# Substitutions in a nanobody directed at a DinB-like protein

## The starting design

The target was a DinB-like domain-containing protein from Chloroflexota, and the binder was a 122-residue nanobody. All structures and outcomes here were computed rather than measured, so every effect on binding is a prediction.

Target sequence: MKSEIIQSYLDLMDSQRETVLSMLDGLSDEQLWQRPAPKEWSIGEILDHNYLLMASFLPAVRNLYGWFGWYGRLRRSRTYATKIEDVYRDPKFPQWVGFLWTPRFNTRKPVPLEILKAELRGLHSDIRQFYEDKEEDILGSLHLYDPVFGWINLIVTLRIGIYHDQLHFDDVIKQFNEIKRMETP

Starting nanobody: QVQLQESGGGLVQPGGSLRLSCSASGSLSSINRAGWYRQALGKQRELVANIRDSGNAAYIDSVKGRFTISRDNAKNMVYLQMNSLKPEDTAVYFCNAEKFIFFAPPGKYNYWGQGTQVTVSS

Here is the predicted structure of the unmutated complex.
Amino acid sequence: MKSEIIQSYLDLMDSQRETVLSMLDGLSDEQLWQRPAPKEWSIGEILDHNYLLMASFLPAVRNLYGWFGWYGRLRRSRTYATKIEDVYRDPKFPQWVGFLWTPRFNTRKPVPLEILKAELRGLHSDIRQFYEDKEEDILGSLHLYDPVFGWINLIVTLRIGIYHDQLHFDDVIKQFNEIKRMETP
Amino acid sequence: QVQLQESGGGLVQPGGSLRLSCSASGSLSSINRAGWYRQALGKQRELVANIRDSGNAAYIDSVKGRFTISRDNAKNMVYLQMNSLKPEDTAVYFCNAEKFIFFAPPGKYNYWGQGTQVTVSS
């Protein structure tokens, strides 16, 4: 049986990605990788950052479920969170987290836009393939530790990743609009 | 702790084919993304193709339809089948493997082979 909340999260993940990626058609490689300021990421770097964050979570989630799914079944009647507010818009969200996240991921050498698109789509397909056939209460009963958020279950983990994606997709949209403004005097 | 060894390079005529192989000394199933890069004389190393542990692949446009990347986790191998080779494909080809670990410093688990020469010349 498919979870409605999991399905809605997966659909949101894919739709927000496609909205942004469809806007970027026609950018040159130079525009894609040009930083708007020395301490700001280019569009390409932001897309790669979103990829790396989610790609680093997926093996942990898979391994936890594979090794401890039996434990989740023992606890499946317990209450669990399925939702979390947008932590990145919380005034109490620690601003130093951006500093910690930035040094965690290397900036890669420039690649064409089609590579970044294929990588994000492939990763999100893998995330969907993992989550879509799993039982909600088992996902809700298994937790991983995040240094920023503490112990979070596998459903909330997915939702936080989706918020993180949109936070940075908003930055991509801002940069894209600025590029187009400069092209249209 | 993954060591990569490329093989299968060589001299081939335009239109020909080569299959590059990359042998991994550690388990390839722990590798999140594997790929092939190339470096032509006097140029920077560029990505050619990469492939995830799931089998999802991405290619640069200049090789789409001609090159196929694949991985065999049971044999700890990554392959690049190169068809319809052109003189501009001449380069040293490097195998790359990346492991993404939550909490690990970025780039710490990024492994490279020594390269294998591919020369496309009549």
């Amino acid at each position: 049986m498919k979870s409605e909340i999991i399905q809605s999260y997966l659909d949101l993940m894919d739709s927000q990605r496609e909205t942004v990626l469809s806007m970027l058609d026609g950018l040159s490689d130079e525009q894609l990788w040009q930083r708007p300021a020395p301490k700001e990421w280019s569009i390409g770097e932001i897309l790669d950052h979103n990829y790396l964050l989610m790609a680093s979570f997926l093996p942990a989630v898979r391994n936890l479920y594979g090794w401890f799914g039996w434990y989740g079944r023992l606890r499946r009647s317990r209450t669990y969170a399925t939702k979390i507010e947008d932590v990145y818009r919380d005034p109490k969200f620690p601003q130093w987290v951006g500093f910690l996240w930035t040094p965690r991921f290397n900036t890669r050498k420039p690649v064409p836009l089609e590579i970044l698109k294929a990588e994000l789509r492939g990763l999100h397909s893998d995330i969907r393939q993992f989550y879509e056939d799993k039982e909600e209460d088992i996902l809700g009963s298994l937790h991983l530790y995040d240094p920023v958020f503490g112990w979070i279950n596998l459903i909330v983990t997915l939702r936080i990743g989706i918020y993180h994606d949109q936070l940075h997709f908003d930055d991509v949209i801002k940069q894209f609009n600025e590029i187009k403004r400069m092209e249209t005097p | 702790q993954v060591q990569l060894q490329e093989s299968g390079g060589g001299l081939v005529q335009p239109g020909g084919s080569l299959r590059l192989s990359c042998s991994a000394s550690g388990s390839l199933s722990s590798i999140n993304r594997a790929g092939w890069y190339r470096q032509a004389l006097g140029k920077q190393r560029e990505l050619v193709a990469n492939i995830r542990d799931s089998g999802n692949a991405a290619y640069i446009d200049s090789v789409k339809g001609r090159f196929t990347i694949s991985r065999d986790n049971a044999k700890n191998m990554v392959y690049l089948q190169m068809n319809s080779l052109k003189p501009e494909d001449t380069a040293v080809y490097f195998c790359n493997a990346e492991k993404f670990i939550f909490f690990a410093p970025p780039g710490k688990y990024n492994y490279w082979g020594q390269g294998t020469q591919v020369t496309v010349s009549s």

Residues are numbered sequentially along each chain, not by an antibody scheme.

The nanobody sat on a largely helical surface. R33 of CDR1 and N50 of CDR2 engaged target E119, while R52, S54 and N56 of CDR2 gathered around target D126. In CDR3, F100 covered the helix bearing target Y51, and F102 and F103 reached target F57 and P147, respectively. Framework residues L47 and I60 rested against target I115.

Each candidate was made from the running best, initially this design, and compared with it.

## P105G

Binder P105, in CDR3, had no lasting contact with the target. Replacing it with glycine was predicted to be neutral, and the starting design was retained. G105 grazed target L100, and binder P106 settled against target L53. Glycine loosens a backbone that proline restrains, but that freedom apparently brought no net gain.

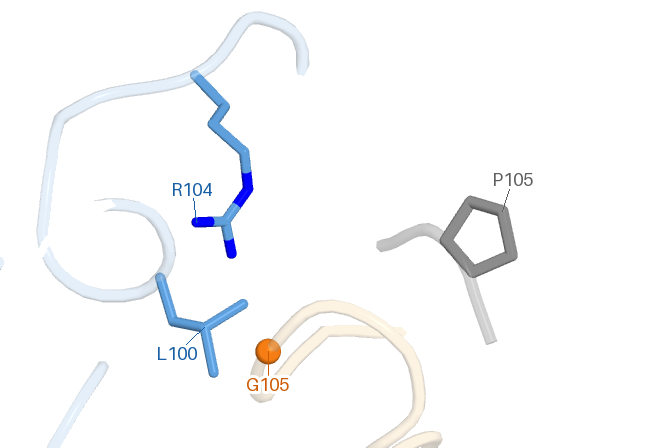
P105G near target L100 and R104, with the old binder overlaid on the new pose, the old side chain gray, the new one orange and target residues blue. Only one of the repeated predictions is pictured each time, with dashes for its possible hydrogen bonds; the text goes by what most predictions agree on, which may be fewer bonds.

## R33I + N56S + F103G + P106L

Binder R33 lay against target Y51 and formed a salt bridge with target E119, while binder N56 hydrogen-bonded to target D126 and the G122 backbone. In CDR3, F103 contacted target P147, and P106 brushed target F105 and N106.

The combination was predicted to be severely damaging and was discarded. No reliable binding pose emerged. Losing a charge, shortening a polar side chain and removing a ring could each have mattered, but their effects could not be separated.

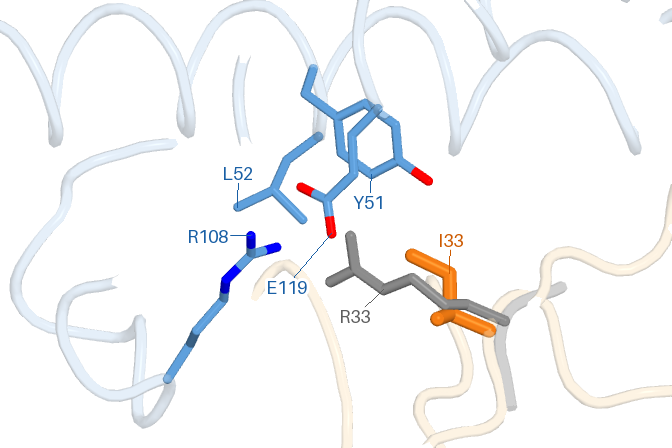
R33I with target Y51, L52, R108 and E119.

## D53S + G107A

D53 of CDR2 sat near the like-charged target D126, and G107 of CDR3 lightly touched target N106. This pair was predicted to be strongly deleterious, so the starting design stood. The complex could not be modeled with confidence. The old contacts did not explain this, since removing a repulsion would ordinarily help.

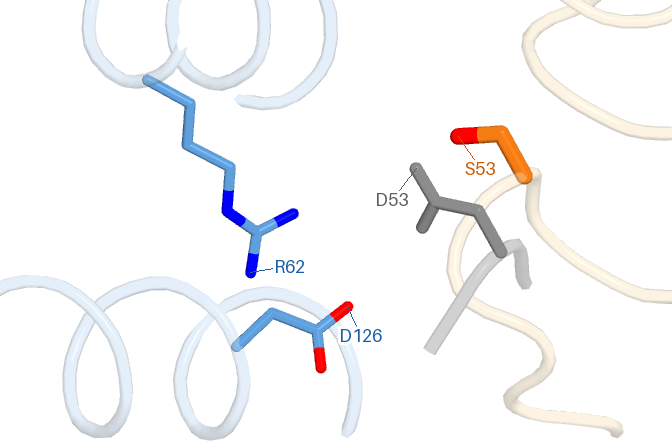
D53S with target R62 and D126.

## N56L

Binder N56 rested on target G122, hydrogen-bonding to its backbone and to target D126. Leucine here was predicted to be highly damaging and was not kept. The model gave no dependable pose. Leucine is similar to asparagine in size but has no side-chain hydrogen-bonding groups, suggesting that this site needed polarity.

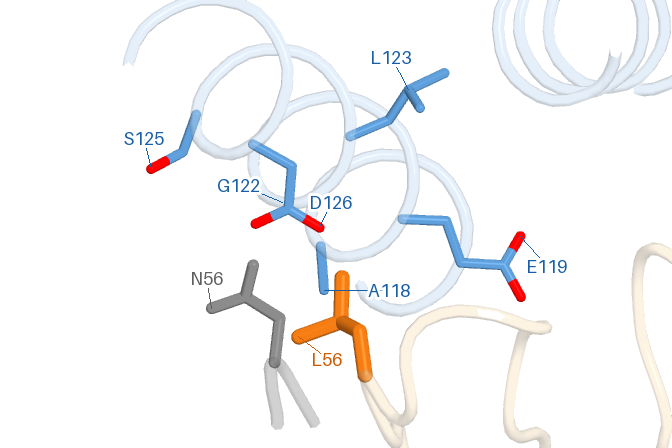
N56L among target A118, E119, G122, L123, S125 and D126.

## G107Q

Binder G107 made only glancing contact with target N106. Glutamine was predicted to be tolerated, leaving the running best unchanged. Q107 found no steady partner, so the position probably had room for a side chain.

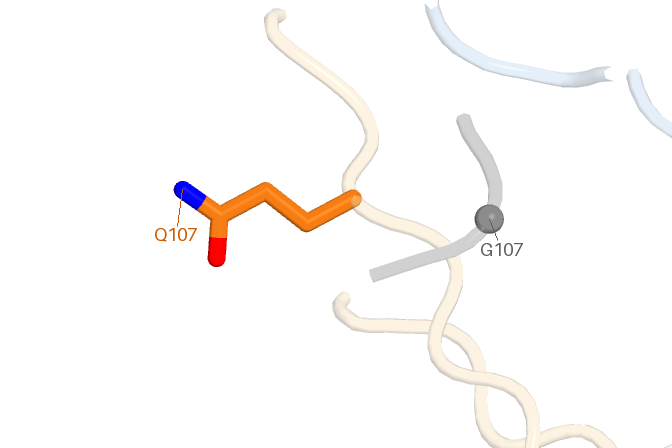
G107Q, with the old binder overlaid on the new pose and no target residue near enough to draw.

## R33K

Binder R33 paired with target E119 and leaned on target Y51, close to the positive target R108. Although lysine preserves the charge, it was predicted to be severely deleterious and was rejected. No trustworthy pose was found. Charge alone therefore seemed insufficient: arginine's longer reach and flat guanidinium group may have let it serve both the carboxylate and the ring.

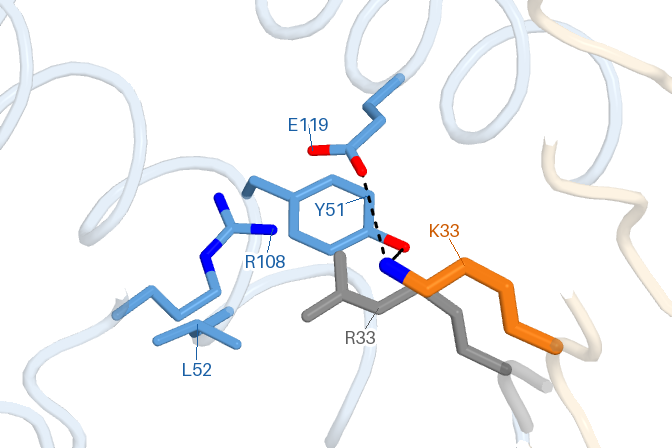
R33K with target Y51, L52, R108 and E119.

## A58V

A58 of CDR2 only skimmed target I115 and A118. Valine was predicted to be advantageous, and this candidate became the running best. V58 made fuller contact with both residues, its extra methyl groups probably filling space against this nonpolar stretch of helix.

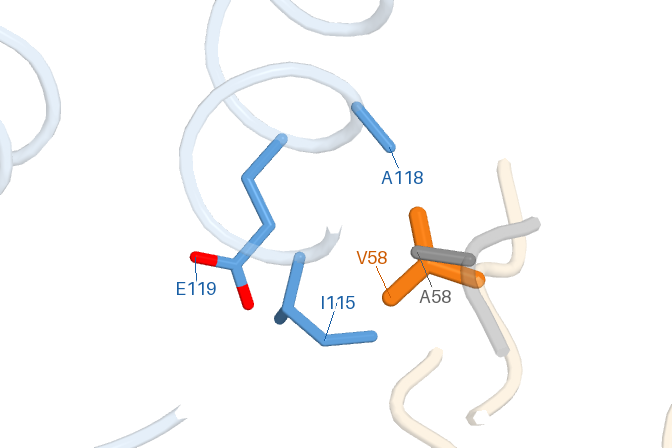
A58V with target I115, A118 and E119.

## Y59I

Neighboring Y59 of the binder lay at the fringe of target I115. The substitution to isoleucine was predicted to be beneficial and was carried forward. I59 touched I115 just as lightly, so direct contacts did not account for the gain.

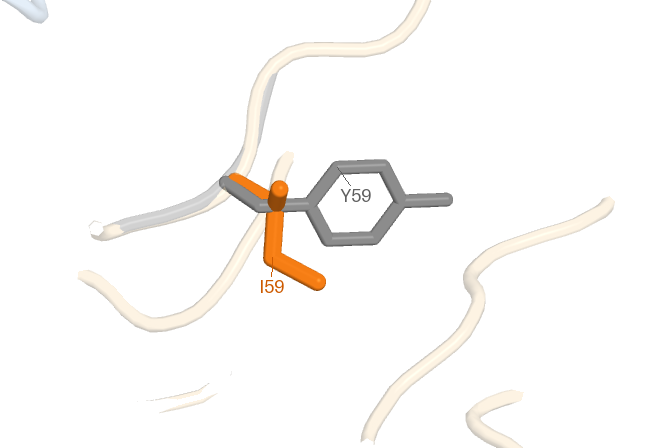
Y59I, with no target residue close enough to be shown.

## S54A + N56T

In the running best, binder S54 hydrogen-bonded to target D126, and binder N56 lay against target G122. Together the substitutions were predicted to be damaging, and neither was adopted.

A54 merely brushed target R62 and D126, while T56 bonded to D126 but left G122. Losing the serine hydroxyl or the G122 contact may have outweighed gains elsewhere, including a salt bridge from binder R33 to target D48.

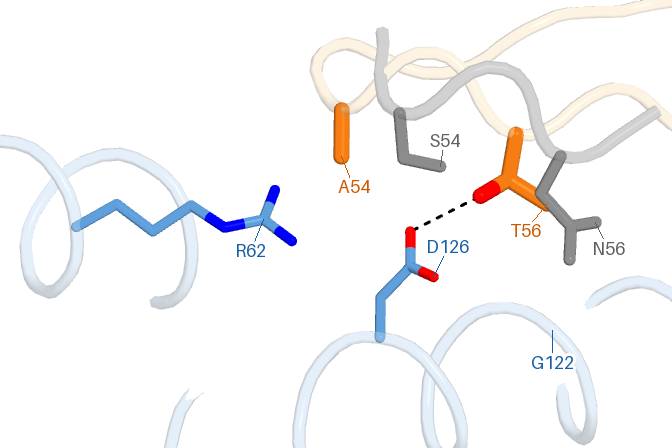
S54A + N56T with target R62, G122 and D126.

## R52Y

Binder R52 linked target helices through a hydrogen bond to Y51 and a salt bridge with D126. Tyrosine was predicted to be strongly deleterious and was set aside. Y52 lay against target Y51 and E119 and hydrogen-bonded to the latter, but no longer engaged D126. Its rigid ring probably suited this polar junction poorly.

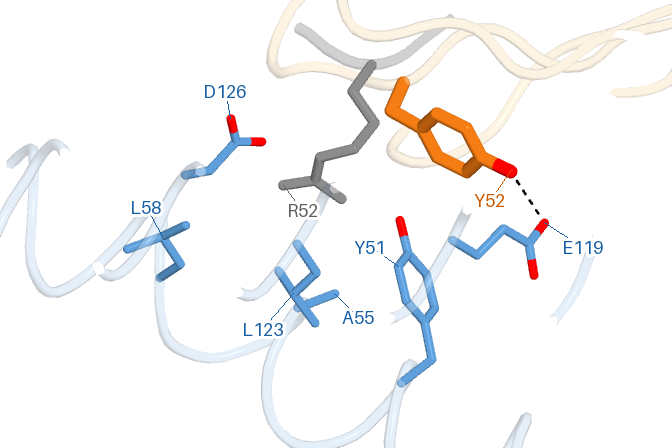
R52Y with target Y51, A55, L58, E119, L123 and D126.

## G107R + K108R

Neither G107 nor K108 of CDR3 held a persistent target contact in the running best. The arginine pair was predicted to be advantageous, giving a new running best.

Binder R108 formed a salt bridge with target D48 and a backbone hydrogen bond to target N106, despite the nearby positive charge of target R108. Binder R107 grazed target L52 and N106, and binder P105 gained contact with target W101. The salt bridge was a plausible contributor, although neither substitution was tested alone.

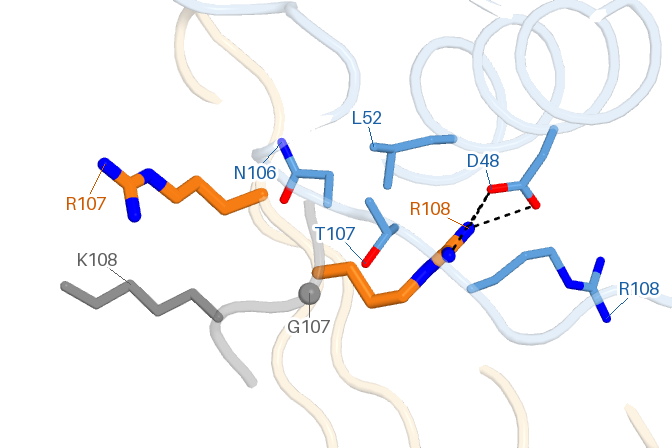
G107R + K108R near target D48, L52, N106, T107 and R108, with the old binder overlaid on the new pose.

## R33Y + S54Y + F100I + P105R

Binder R33 engaged target Y51 and E119, and binder S54 bonded to target D126. In CDR3, F100 covered target Y51, L52, A55 and S56, while P105 rested against target L100 and W101.

Changing all of them was predicted to be highly damaging, and the running best stayed. The pose was too uncertain to interpret. Given the R33K result, losing that arginine may have been enough, but the other substitutions could also have contributed.

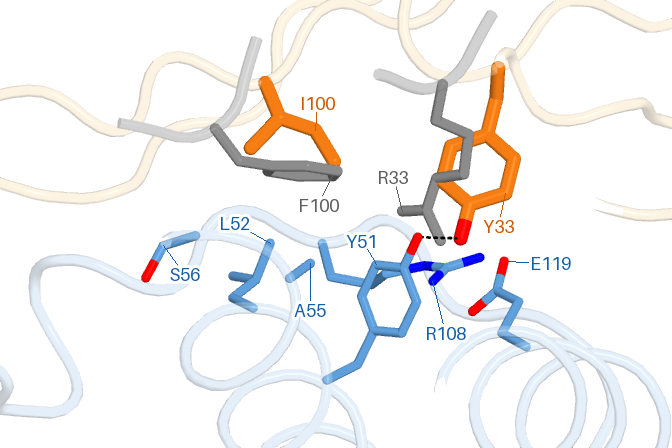
R33Y and F100I with target Y51, L52, A55, S56, R108 and E119.

## N56Q + A57T + V58A + F100Y

In CDR2, N56 bonded to target G122 and D126, A57 had no regular partner, and V58 contacted target I115, A118 and E119. Binder F100 still covered target Y51, L52, A55 and S56. This set was predicted to be beneficial and became the running best, thereby undoing A58V.

Y100 kept the ring's contacts and added a hydrogen bond to target Y51. Q56 lost the backbone bond but stayed against G122 and bonded to D126, consistent with an amide suiting this site. T57 brushed target A118, and A58 retained I115. No single substitution could be credited, but valine at 58 was evidently dispensable in this combination.

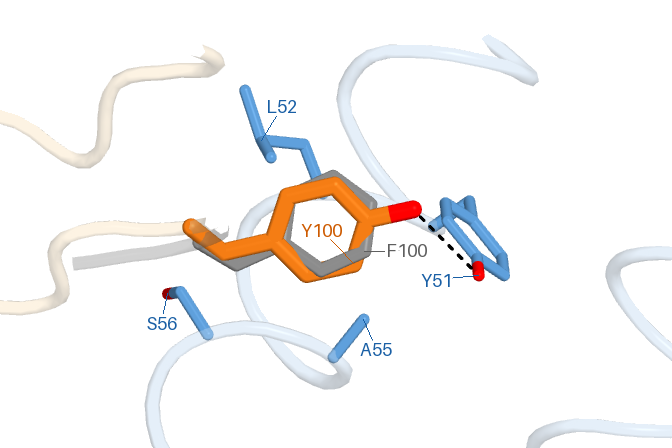
F100Y with target Y51, L52, A55 and S56.

## R52N + F103G

Binder R52 engaged target Y51, L123 and D126, close to the like-charged target R62. Binder F103 now only grazed target P147. The pair was predicted to be tolerated, without displacing the running best.

N52 hydrogen-bonded to D126, and binder S54 gained a bond to R62, though binder Y100 lost its bond to Y51. G103 made no lasting contact. A small neutral amide could apparently stand in for arginine, at least alongside F103G.

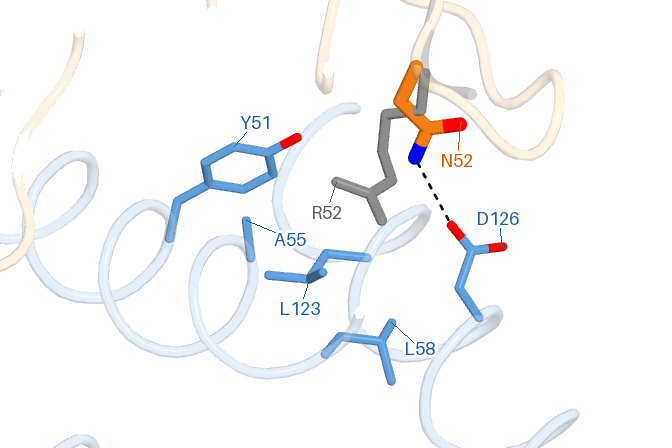
R52N with target Y51, A55, L58, L123 and D126.

## R52D

This substitution reversed the charge of binder R52, the salt-bridge partner of target D126. It was predicted to be deleterious and was dropped. D52 sat near D126, while binder S54 lost its bond to that residue and binder Y100 lost its bond to target Y51. Because the similarly sized asparagine had been accommodated, repulsion was the likely cause.

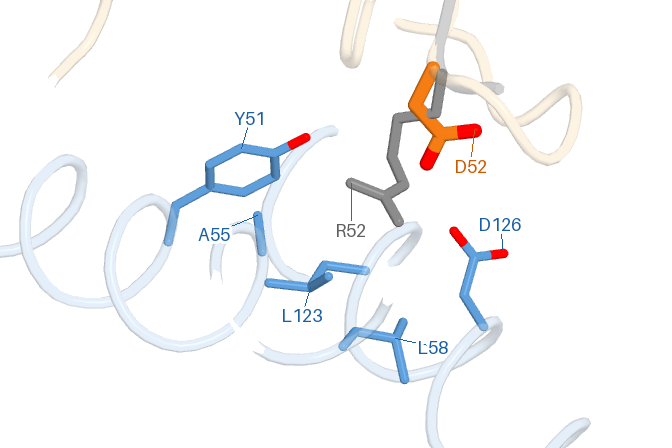
R52D with target Y51, A55, L58, L123 and D126.

## D53E

Binder D53 remained close to the negative target D126. Lengthening it to glutamate was predicted to be neutral, and aspartate was retained. E53 formed a salt bridge with target R62, but binder Q56 lost its hydrogen bond to D126. The gain and loss may have canceled.

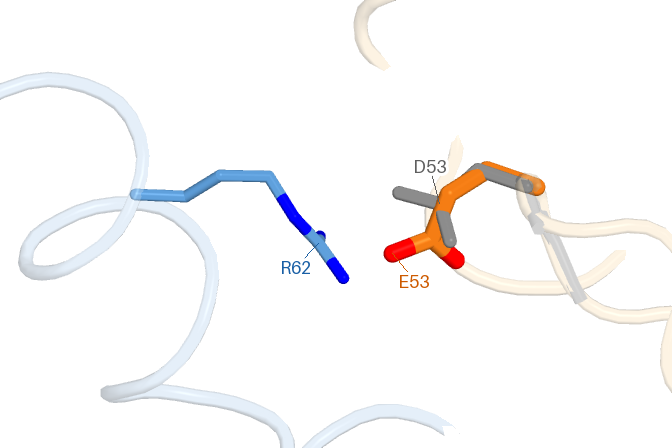
D53E with target R62.

## R52H

Binder R52 bonded to target Y51 and D126 and lay along target L123. Histidine was predicted to be severely damaging, so the running best held.

H52 hydrogen-bonded to D126, but binder Y100 lost its bond to Y51, and binder R33 lay less closely against target E119. Asparagine had made and lost similar hydrogen bonds without penalty, so those alone did not explain the result. As with tyrosine, a ring may have fitted poorly.

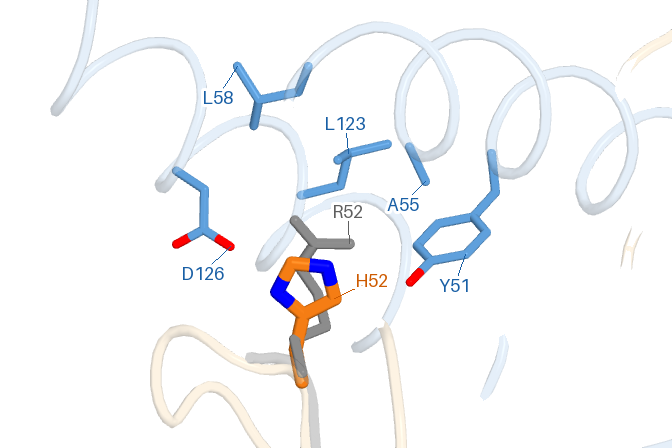
R52H with target Y51, A55, L58, L123 and D126.

## The resulting design

The best design overall carried N56Q + A57T + Y59I + F100Y + G107R + K108R. It had a confidently modeled interface and was predicted to be strongly advantageous relative to the start.

Final nanobody: QVQLQESGGGLVQPGGSLRLSCSASGSLSSINRAGWYRQALGKQRELVANIRDSGQTAIIDSVKGRFTISRDNAKNMVYLQMNSLKPEDTAVYFCNAEKYIFFAPPRRYNYWGQGTQVTVSS

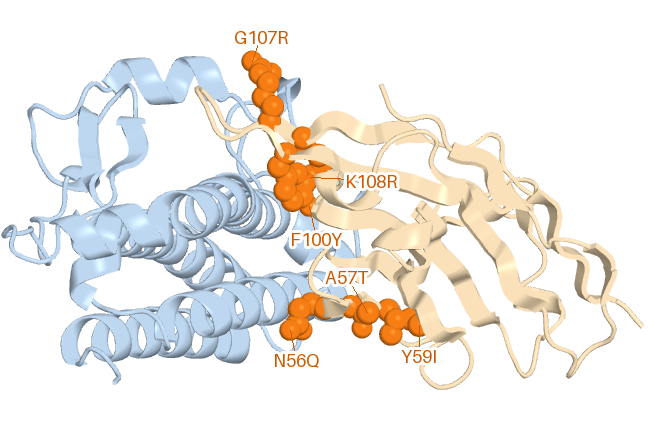
The whole final complex, with the target pale blue, the binder pale orange and side chains that differ from the start as orange spheres.

## What this target wants from a binder

The predictions favored arginine at binder 33, spanning target Y51 and E119, and hydrogen-bonding side chains around target D126: arginine or possibly asparagine at 52, serine at 54 and an amide at 56. The best design also placed an aromatic ring at 100 over target Y51 through S56, and arginine at 108 opposite target D48, although Y100 and R108 each arrived with other substitutions. Nonpolar side chains at binder 47, 58 and 60 covered target I115, and isoleucine was favored over tyrosine at 59 for unclear reasons.

The predictions argued against replacing binder R33, even with lysine, against leucine at 56, and against aspartate, tyrosine or histidine at 52. New contacts did not offset disturbing this polar core.